User: What are the two sequences?

Model: The target is a Lactobacillus LysR family transcriptional regulator, possibly just one domain: MEINKLRTFVDLAKTLSFSETAENLYTSQSTISKQIKGLEKELGQKLFERNNKNVTLSDYGKLILPNAKKIV

The starting binder is a nanobody (VHH), numbered sequentially along its chain: QVQLQESGGGLVQPGGSLRLSCAASGLTVDDAIASWYRQAPGKERELVATTRPGGGGAQYADSVKGRFTISRDNAKNTVSLQMNSLKPEDTAVYYCNLLDFARGRITIYWGQGTQVTVSS

Modelled complex:
Amino acid sequence: MEINKLRTFVDLAKTLSFSETAENLYTSQSTISKQIKGLEKELGQKLFERNNKNVTLSDYGKLILPNAKKIV
Amino acid sequence: QVQLQESGGGLVQPGGSLRLSCAASGLTVDDAIASWYRQAPGKERELVATTRPGGGGAQYADSVKGRFTISRDNAKNTVSLQMNSLKPEDTAVYYCNLLDFARGRITIYWGQGTQVTVSS
């Protein structure tokens, strides 16, 4: 599992905005979305919940966030 | 190099209890995020319980809250799932899962599974 996906996860957990995270990491929203979906597939769990443009950190995402922050 | 071995499954009557154990070698369980998953025949695998390193709390599926307790024993390097008030719908193969956060990546380890059957 690549460090770039973890960095994306940590930033998106802070901003809760795909567009803001894309700006922060100098890339596109589609790249951010692919990285998050790839990480979720590897873990077998959703890290974020979405409804009508709202993004929130899932319970599982909240649980792993401290460990992810330590290694990025 | 890392091995996970589950134990403690079996046949139990509704309302009964079982304690599952997951022994790890090659990895310190206190340093990992530990989880129990289960998979019933014909269904997708679901997360049952998760706990963080250092006793930072536990989370449970709604279907098992108040009945199941995940715990660690760092001296024995094991993770356990105490299952109380068991119901037929708890019948599944239960899997131990460890997430190791080291060297800028996540490594995922799975056990082989242990069968739990809740039936009269």

User: Where do they meet?

Model: The site is largely helical and nonpolar, including target Leu6, Leu43, Tyr60, Leu63, Ile64 and Ile71, with polar Asp59 and Asn67 alongside. All three binder CDRs and part of the framework contact it. Every structure and binding verdict here is computed, not measured.

User: Starting from that baseline, what does p.Ile33Asn + p.Leu99Asp + p.Gly104Tyr + p.Arg105Phe do?

Model: Ile33 in CDR1 rests against target Leu63, Ile64 and Asn67. In CDR3, Leu99 meets target Leu43, while Gly104 and Arg105 graze the site. The set is predicted to diminish binding, and no reliable pose emerges. Putting polar groups against nonpolar surface may be the cost.

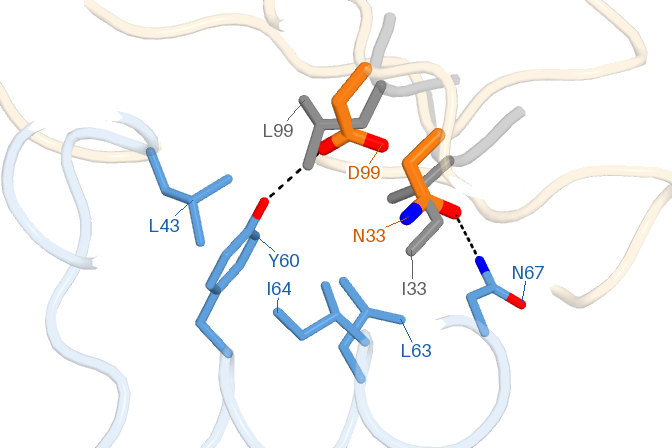
Binder p.Ile33Asn + p.Leu99Asp near target Leu43, Leu63 and Asn67, with old side chains gray, new ones orange and target residues blue. The close-ups each come from a single predicted structure, whose polar contacts are dashed; the text goes by what most predictions agree on, which may be fewer bonds.

User: And p.Ile33Tyr alone, facing that same patch?

Model: It is predicted to be tolerated, with little change, so the baseline stays. Tyrosine keeps isoleucine's contacts and adds hydrogen bonds to target Asn67 and the Leu63 backbone. Why these bring no gain is unclear.

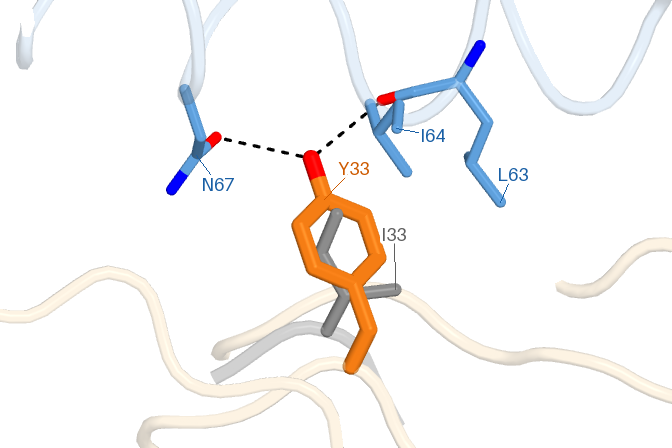
Binder p.Ile33Tyr with target Leu63, Ile64 and Asn67.

User: What about p.Ile106Leu?

Model: Ile106 in CDR3 touches target Met1, Leu6 and Leu43. The substitution is predicted to boost binding and enters the baseline. Leucine retains only Leu6, but framework Tyr37 gains a hydrogen bond to the target Leu43 backbone. Moving the side-chain branch may let the binder settle more closely.

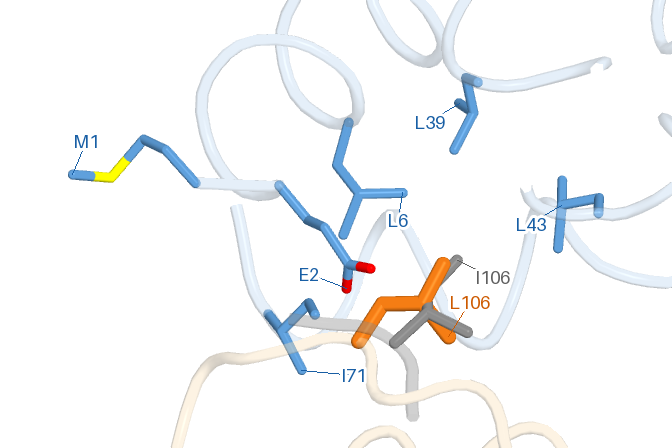
Binder p.Ile106Leu with target Met1, Leu6 and Leu43.

User: How does p.Arg52Lys + p.Leu99Asp + p.Phe101Met + p.Leu106Arg compare?

Model: Arg52 in CDR2 leans on target Leu63, and Phe101 in CDR3 covers Asn67, Ala68 and Ile71. Leu99 and Leu106 meet target Leu43 and Leu6. The calculation strongly disfavors this step, leaving the pose uncertain. Charges facing those target leucines would probably be costly to bury.

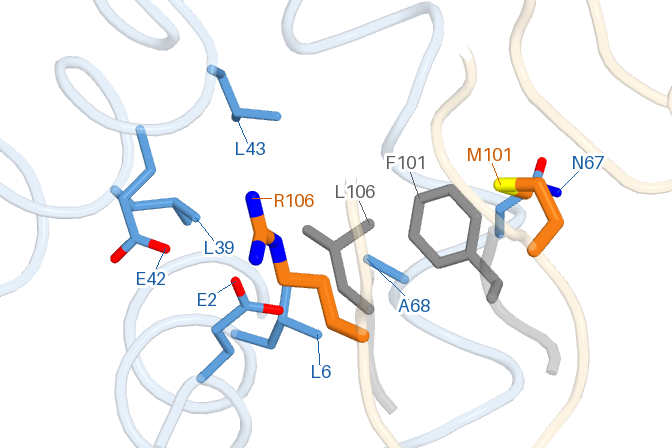
Binder p.Leu106Arg + p.Phe101Met, overlaid on the baseline pose, near target Leu6, Asn67 and Ala68.

User: Take p.Thr50Gln + p.Leu99Glu + p.Phe101Leu + p.Arg105Ile.

Model: Thr50 in CDR2 contacts target Leu63, and Arg105 skims Ile71; Leu99 and Phe101 sit as before. The set is predicted to be very damaging, with no dependable placement. An acid beside target Leu43 and the lost aromatic ring are both plausible causes.

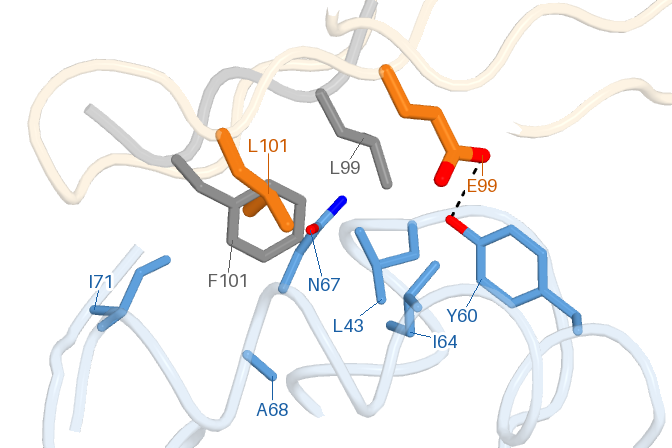
Binder p.Phe101Leu + p.Leu99Glu near target Leu43, Asn67 and Ile71.

User: What happens with p.Thr107Ser?

Model: Thr107 in CDR3 has no lasting target contact. The change is predicted to be neutral and is not kept. Serine also makes none, so the methyl group seems dispensable, although binder Gln59 stops nestling against target Asp59.

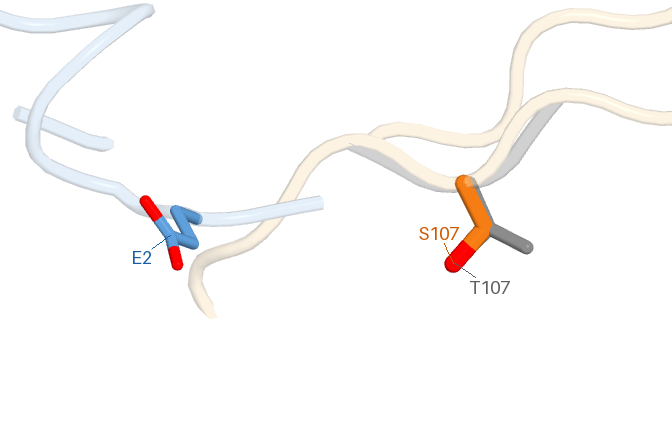
Binder p.Thr107Ser with target Glu2.

User: And p.Arg52Ile + p.Pro53Tyr + p.Leu106Trp + p.Ile108Tyr?

Model: In CDR2, Arg52 meets target Leu63 and Pro53 brushes Asn67. In CDR3, Leu106 meets target Leu6, and Ile108 lies against Glu42 and Leu43. Predicted binding diminishes sharply, and the complex cannot be modelled with confidence. The large rings may crowd the interface.

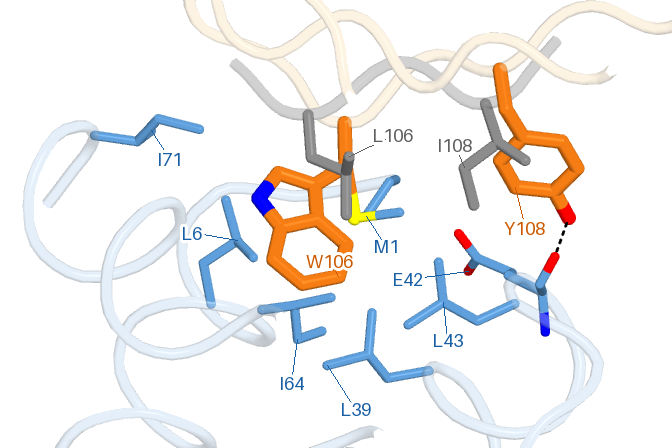
Binder p.Leu106Trp + p.Ile108Tyr near target Leu6, Glu42 and Leu43.

User: What of p.Ile33Tyr + p.Gly104Leu + p.Leu106Met + p.Ile108Gly?

Model: Ile33 now touches target Leu63 and Ile64, Gly104 grazes Ile3 and Ile71, and Leu106 and Ile108 sit as just described. The calculation heavily disfavors the set and finds no trustworthy pose. Tyr33 was tolerated alone, so suspicion falls on CDR3, where glycine at 108 removes a contacting side chain.

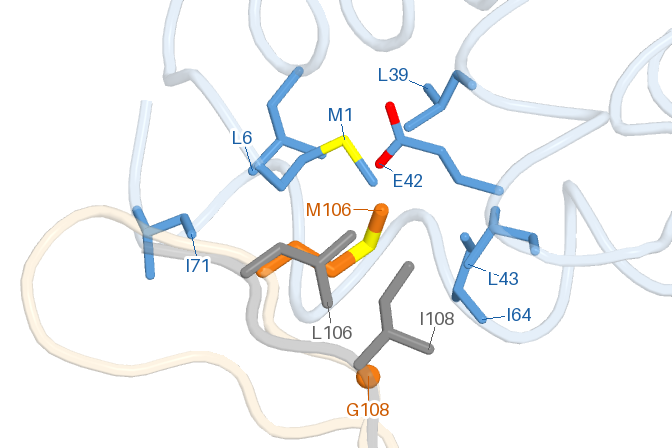
Binder p.Leu106Met + p.Ile108Gly near target Leu6, Glu42 and Leu43.

User: How about p.Leu99Ile + p.Gly104Asn + p.Thr107Val + p.Ile108Leu?

Model: Leu99 and Ile108 share target Leu43, Gly104 is peripheral, and Thr107 makes no stable contact. This step is predicted to diminish binding. Leu108 preserves the Glu42 and Leu43 contacts, and binder Leu106 now reaches Leu43, but Ile99 only skims Leu43 and Tyr60. Shape may matter at 99, though the step does not isolate it.

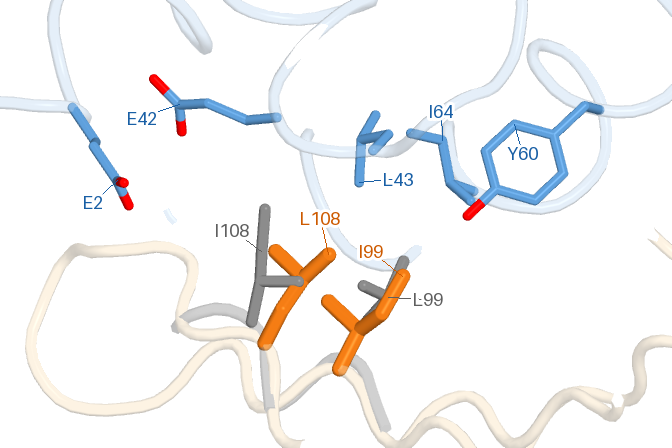
Binder p.Ile108Leu + p.Leu99Ile with target Glu42, Leu43 and Tyr60.

User: What does p.Ile33Tyr + p.Arg52Ser + p.Gly56Arg + p.Gly57Ile do?

Model: Ile33 and Arg52 both touch target Leu63, while the CDR2 glycines have no steady partner. The combination is predicted to be advantageous and becomes the baseline. Tyr33 again hydrogen-bonds to Asn67 and the Leu63 backbone. Ser52 hardly reaches Leu63, Ile57 now rests on it, and Arg56 stays free. Nonpolar cover for Leu63 may help, but no single substitution can claim the gain.

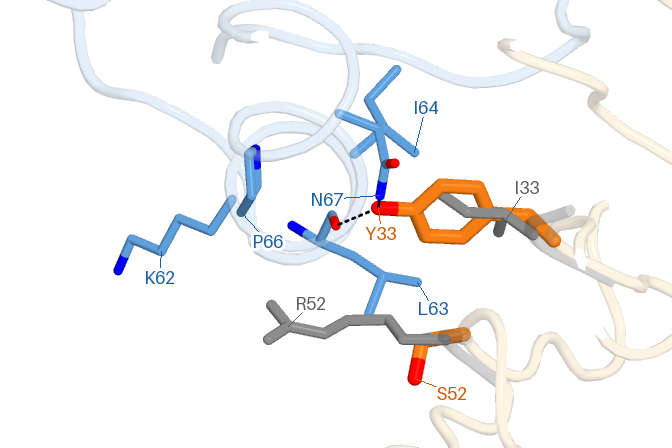
Binder p.Ile33Tyr + p.Arg52Ser with target Leu63, Ile64 and Asn67.

User: And p.Tyr33Arg + p.Leu99Arg + p.Arg105Tyr + p.Leu106Arg?

Model: Tyr33 holds those hydrogen bonds, Leu99 meets target Leu43, Arg105 brushes Ile71, and Leu106 now touches Met1 and Leu6. The calculation strongly disfavors the set, with no credible pose. The new arginines probably suit this oily surface poorly.

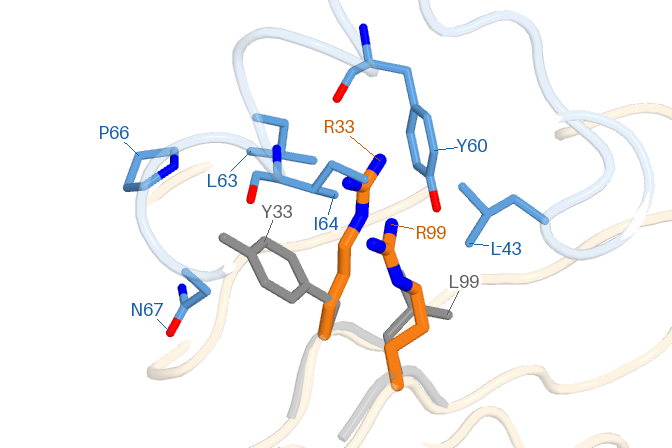
Binder p.Tyr33Arg + p.Leu99Arg, overlaid on the baseline pose, near target Leu43, Leu63 and Asn67.

User: What about p.Leu106Phe alone, beside target Met1 and Leu6?

Model: It is predicted to diminish binding greatly. The ring keeps Leu6, loses Met1 and reaches target Leu39. Both side chains are hydrophobic, so bulk or shape is the likely problem.

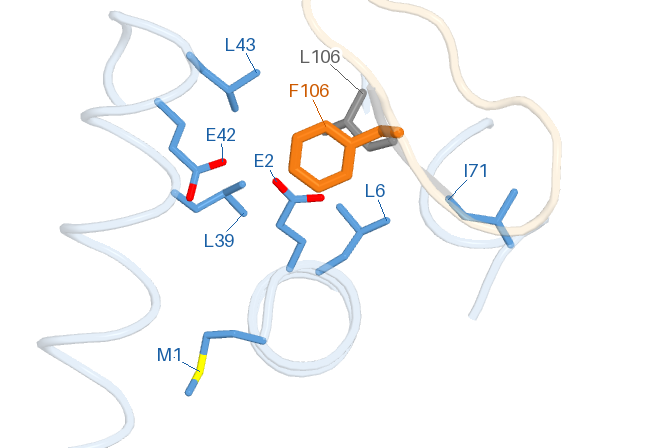
Binder p.Leu106Phe with target Met1, Leu6 and Leu39.

User: How does p.Ile57Leu + p.Leu99His + p.Phe101Asp + p.Ile108Thr fare?

Model: Ile57 covers target Leu63, Leu99 meets Leu43, Phe101 spans Asn67, Ala68 and Ile71, and Ile108 touches Met1, Glu42 and Leu43. The step is predicted to be severely damaging, and its pose is unresolved. Making these CDR3 positions polar probably sacrifices hydrophobic contact.

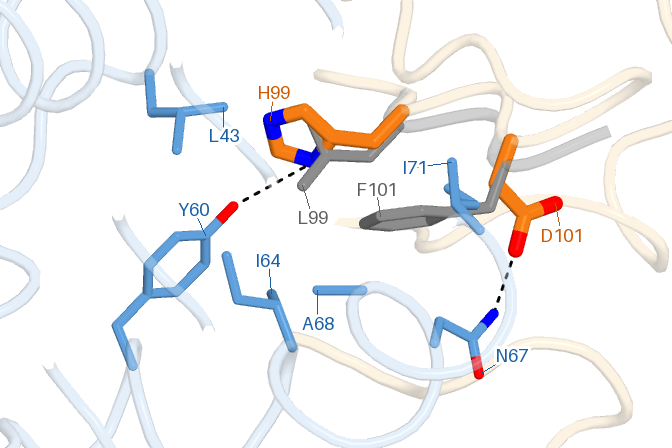
Binder p.Phe101Asp + p.Leu99His near target Leu43, Ala68 and Ile71.

User: And p.Gly55Ser?

Model: Gly55 in CDR2 has no persistent target contact. Predicted binding is essentially unchanged, and the baseline stands. Serine finds no partner either, which likely explains the indifference.

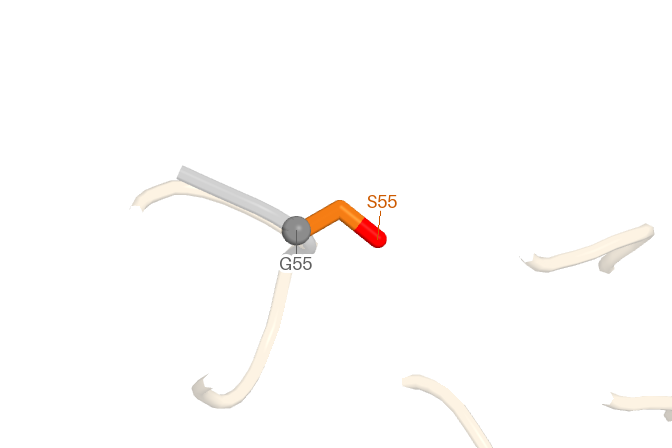
Binder p.Gly55Ser, with no target residue near enough to draw.

User: What about p.Gln59Thr + p.Leu99Phe + p.Leu106Phe + p.Ile108Val?

Model: Binder Gln59 in CDR2 touches target Asp59 and Leu63 and hydrogen-bonds to the Asp59 backbone. The CDR3 residues cover target Met1, Leu6, Glu42 and Leu43. The set is strongly disfavored by the calculation, and its placement is unreliable. Phe106 could suffice, given its result alone, so the others are hard to judge.

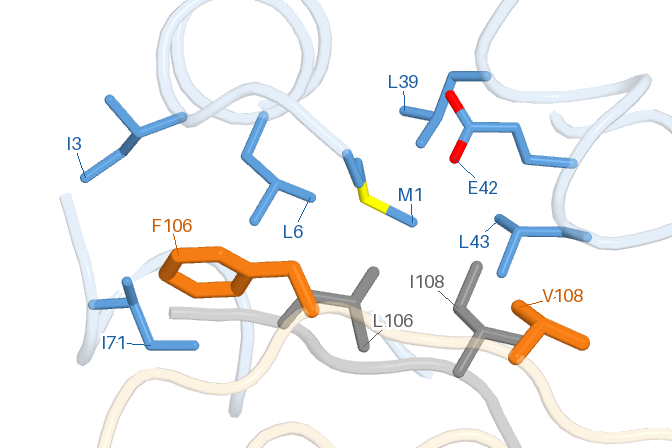
Binder p.Leu106Phe + p.Ile108Val near target Leu6, Glu42 and Leu43.

User: And p.Thr50Val + p.Gly55Ser + p.Ala58Thr?

Model: Of these CDR2 residues, only Thr50 steadily touches the target, at Leu63. The step is predicted to boost binding and is adopted. Val50 keeps Leu63 and adds target Tyr60, while Ser55 and Thr58 remain unengaged. Trading a hydroxyl for a methyl on this nonpolar patch is a plausible reason, though it is not tested alone.

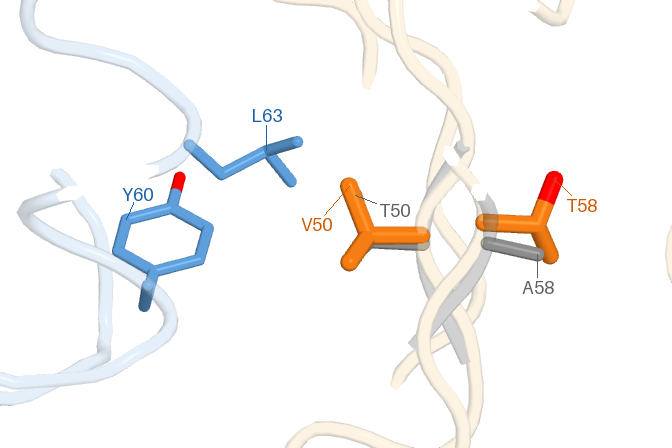
Binder p.Thr50Val + p.Ala58Thr with target Tyr60 and Leu63.

User: Which design is best overall?

Model: This latest baseline, carrying p.Ile33Tyr + p.Thr50Val + p.Arg52Ser + p.Gly55Ser + p.Gly56Arg + p.Gly57Ile + p.Ala58Thr + p.Ile106Leu. It is predicted to bind far better than the start, with a confidently modelled interface: QVQLQESGGGLVQPGGSLRLSCAASGLTVDDAYASWYRQAPGKERELVAVTSPGSRITQYADSVKGRFTISRDNAKNTVSLQMNSLKPEDTAVYYCNLLDFARGRLTIYWGQGTQVTVSS

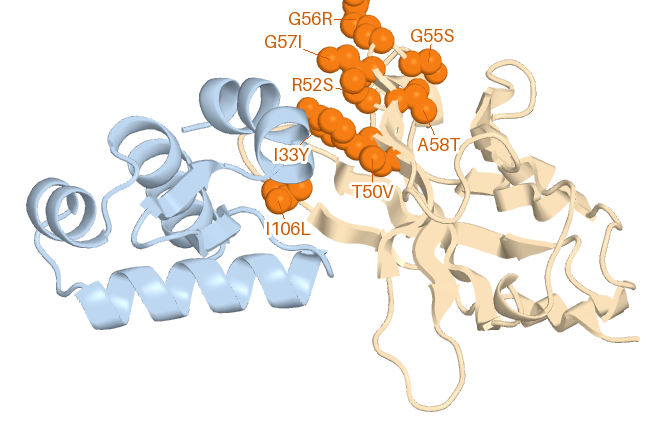
The final complex, with the target pale blue, the binder pale orange and side chains that differ from the start as orange spheres.

User: What does this target want from a binder?

Model: The predictions favor well-fitted hydrophobic side chains. In CDR3, that means Leu106 against target Leu6, Leu99 and Ile108 against Leu43, and Phe101 over Asn67, Ala68 and Ile71. Around target Leu63 they favor nonpolar Val50 and Ile57 together with Tyr33, which combines ring contact with hydrogen bonding. Framework Leu47 lies against target Gln45 and Tyr60, while binder Tyr37 and Gln59 hydrogen-bond to the target backbone at Leu43 and Asp59. Serine is tolerated at the noncontacting binder positions 55 and 107.

The predictions argue most directly against phenylalanine at 106. They also disfavor charged or polar replacements at 99, 101, 106 and 108, although that evidence comes from combined substitutions.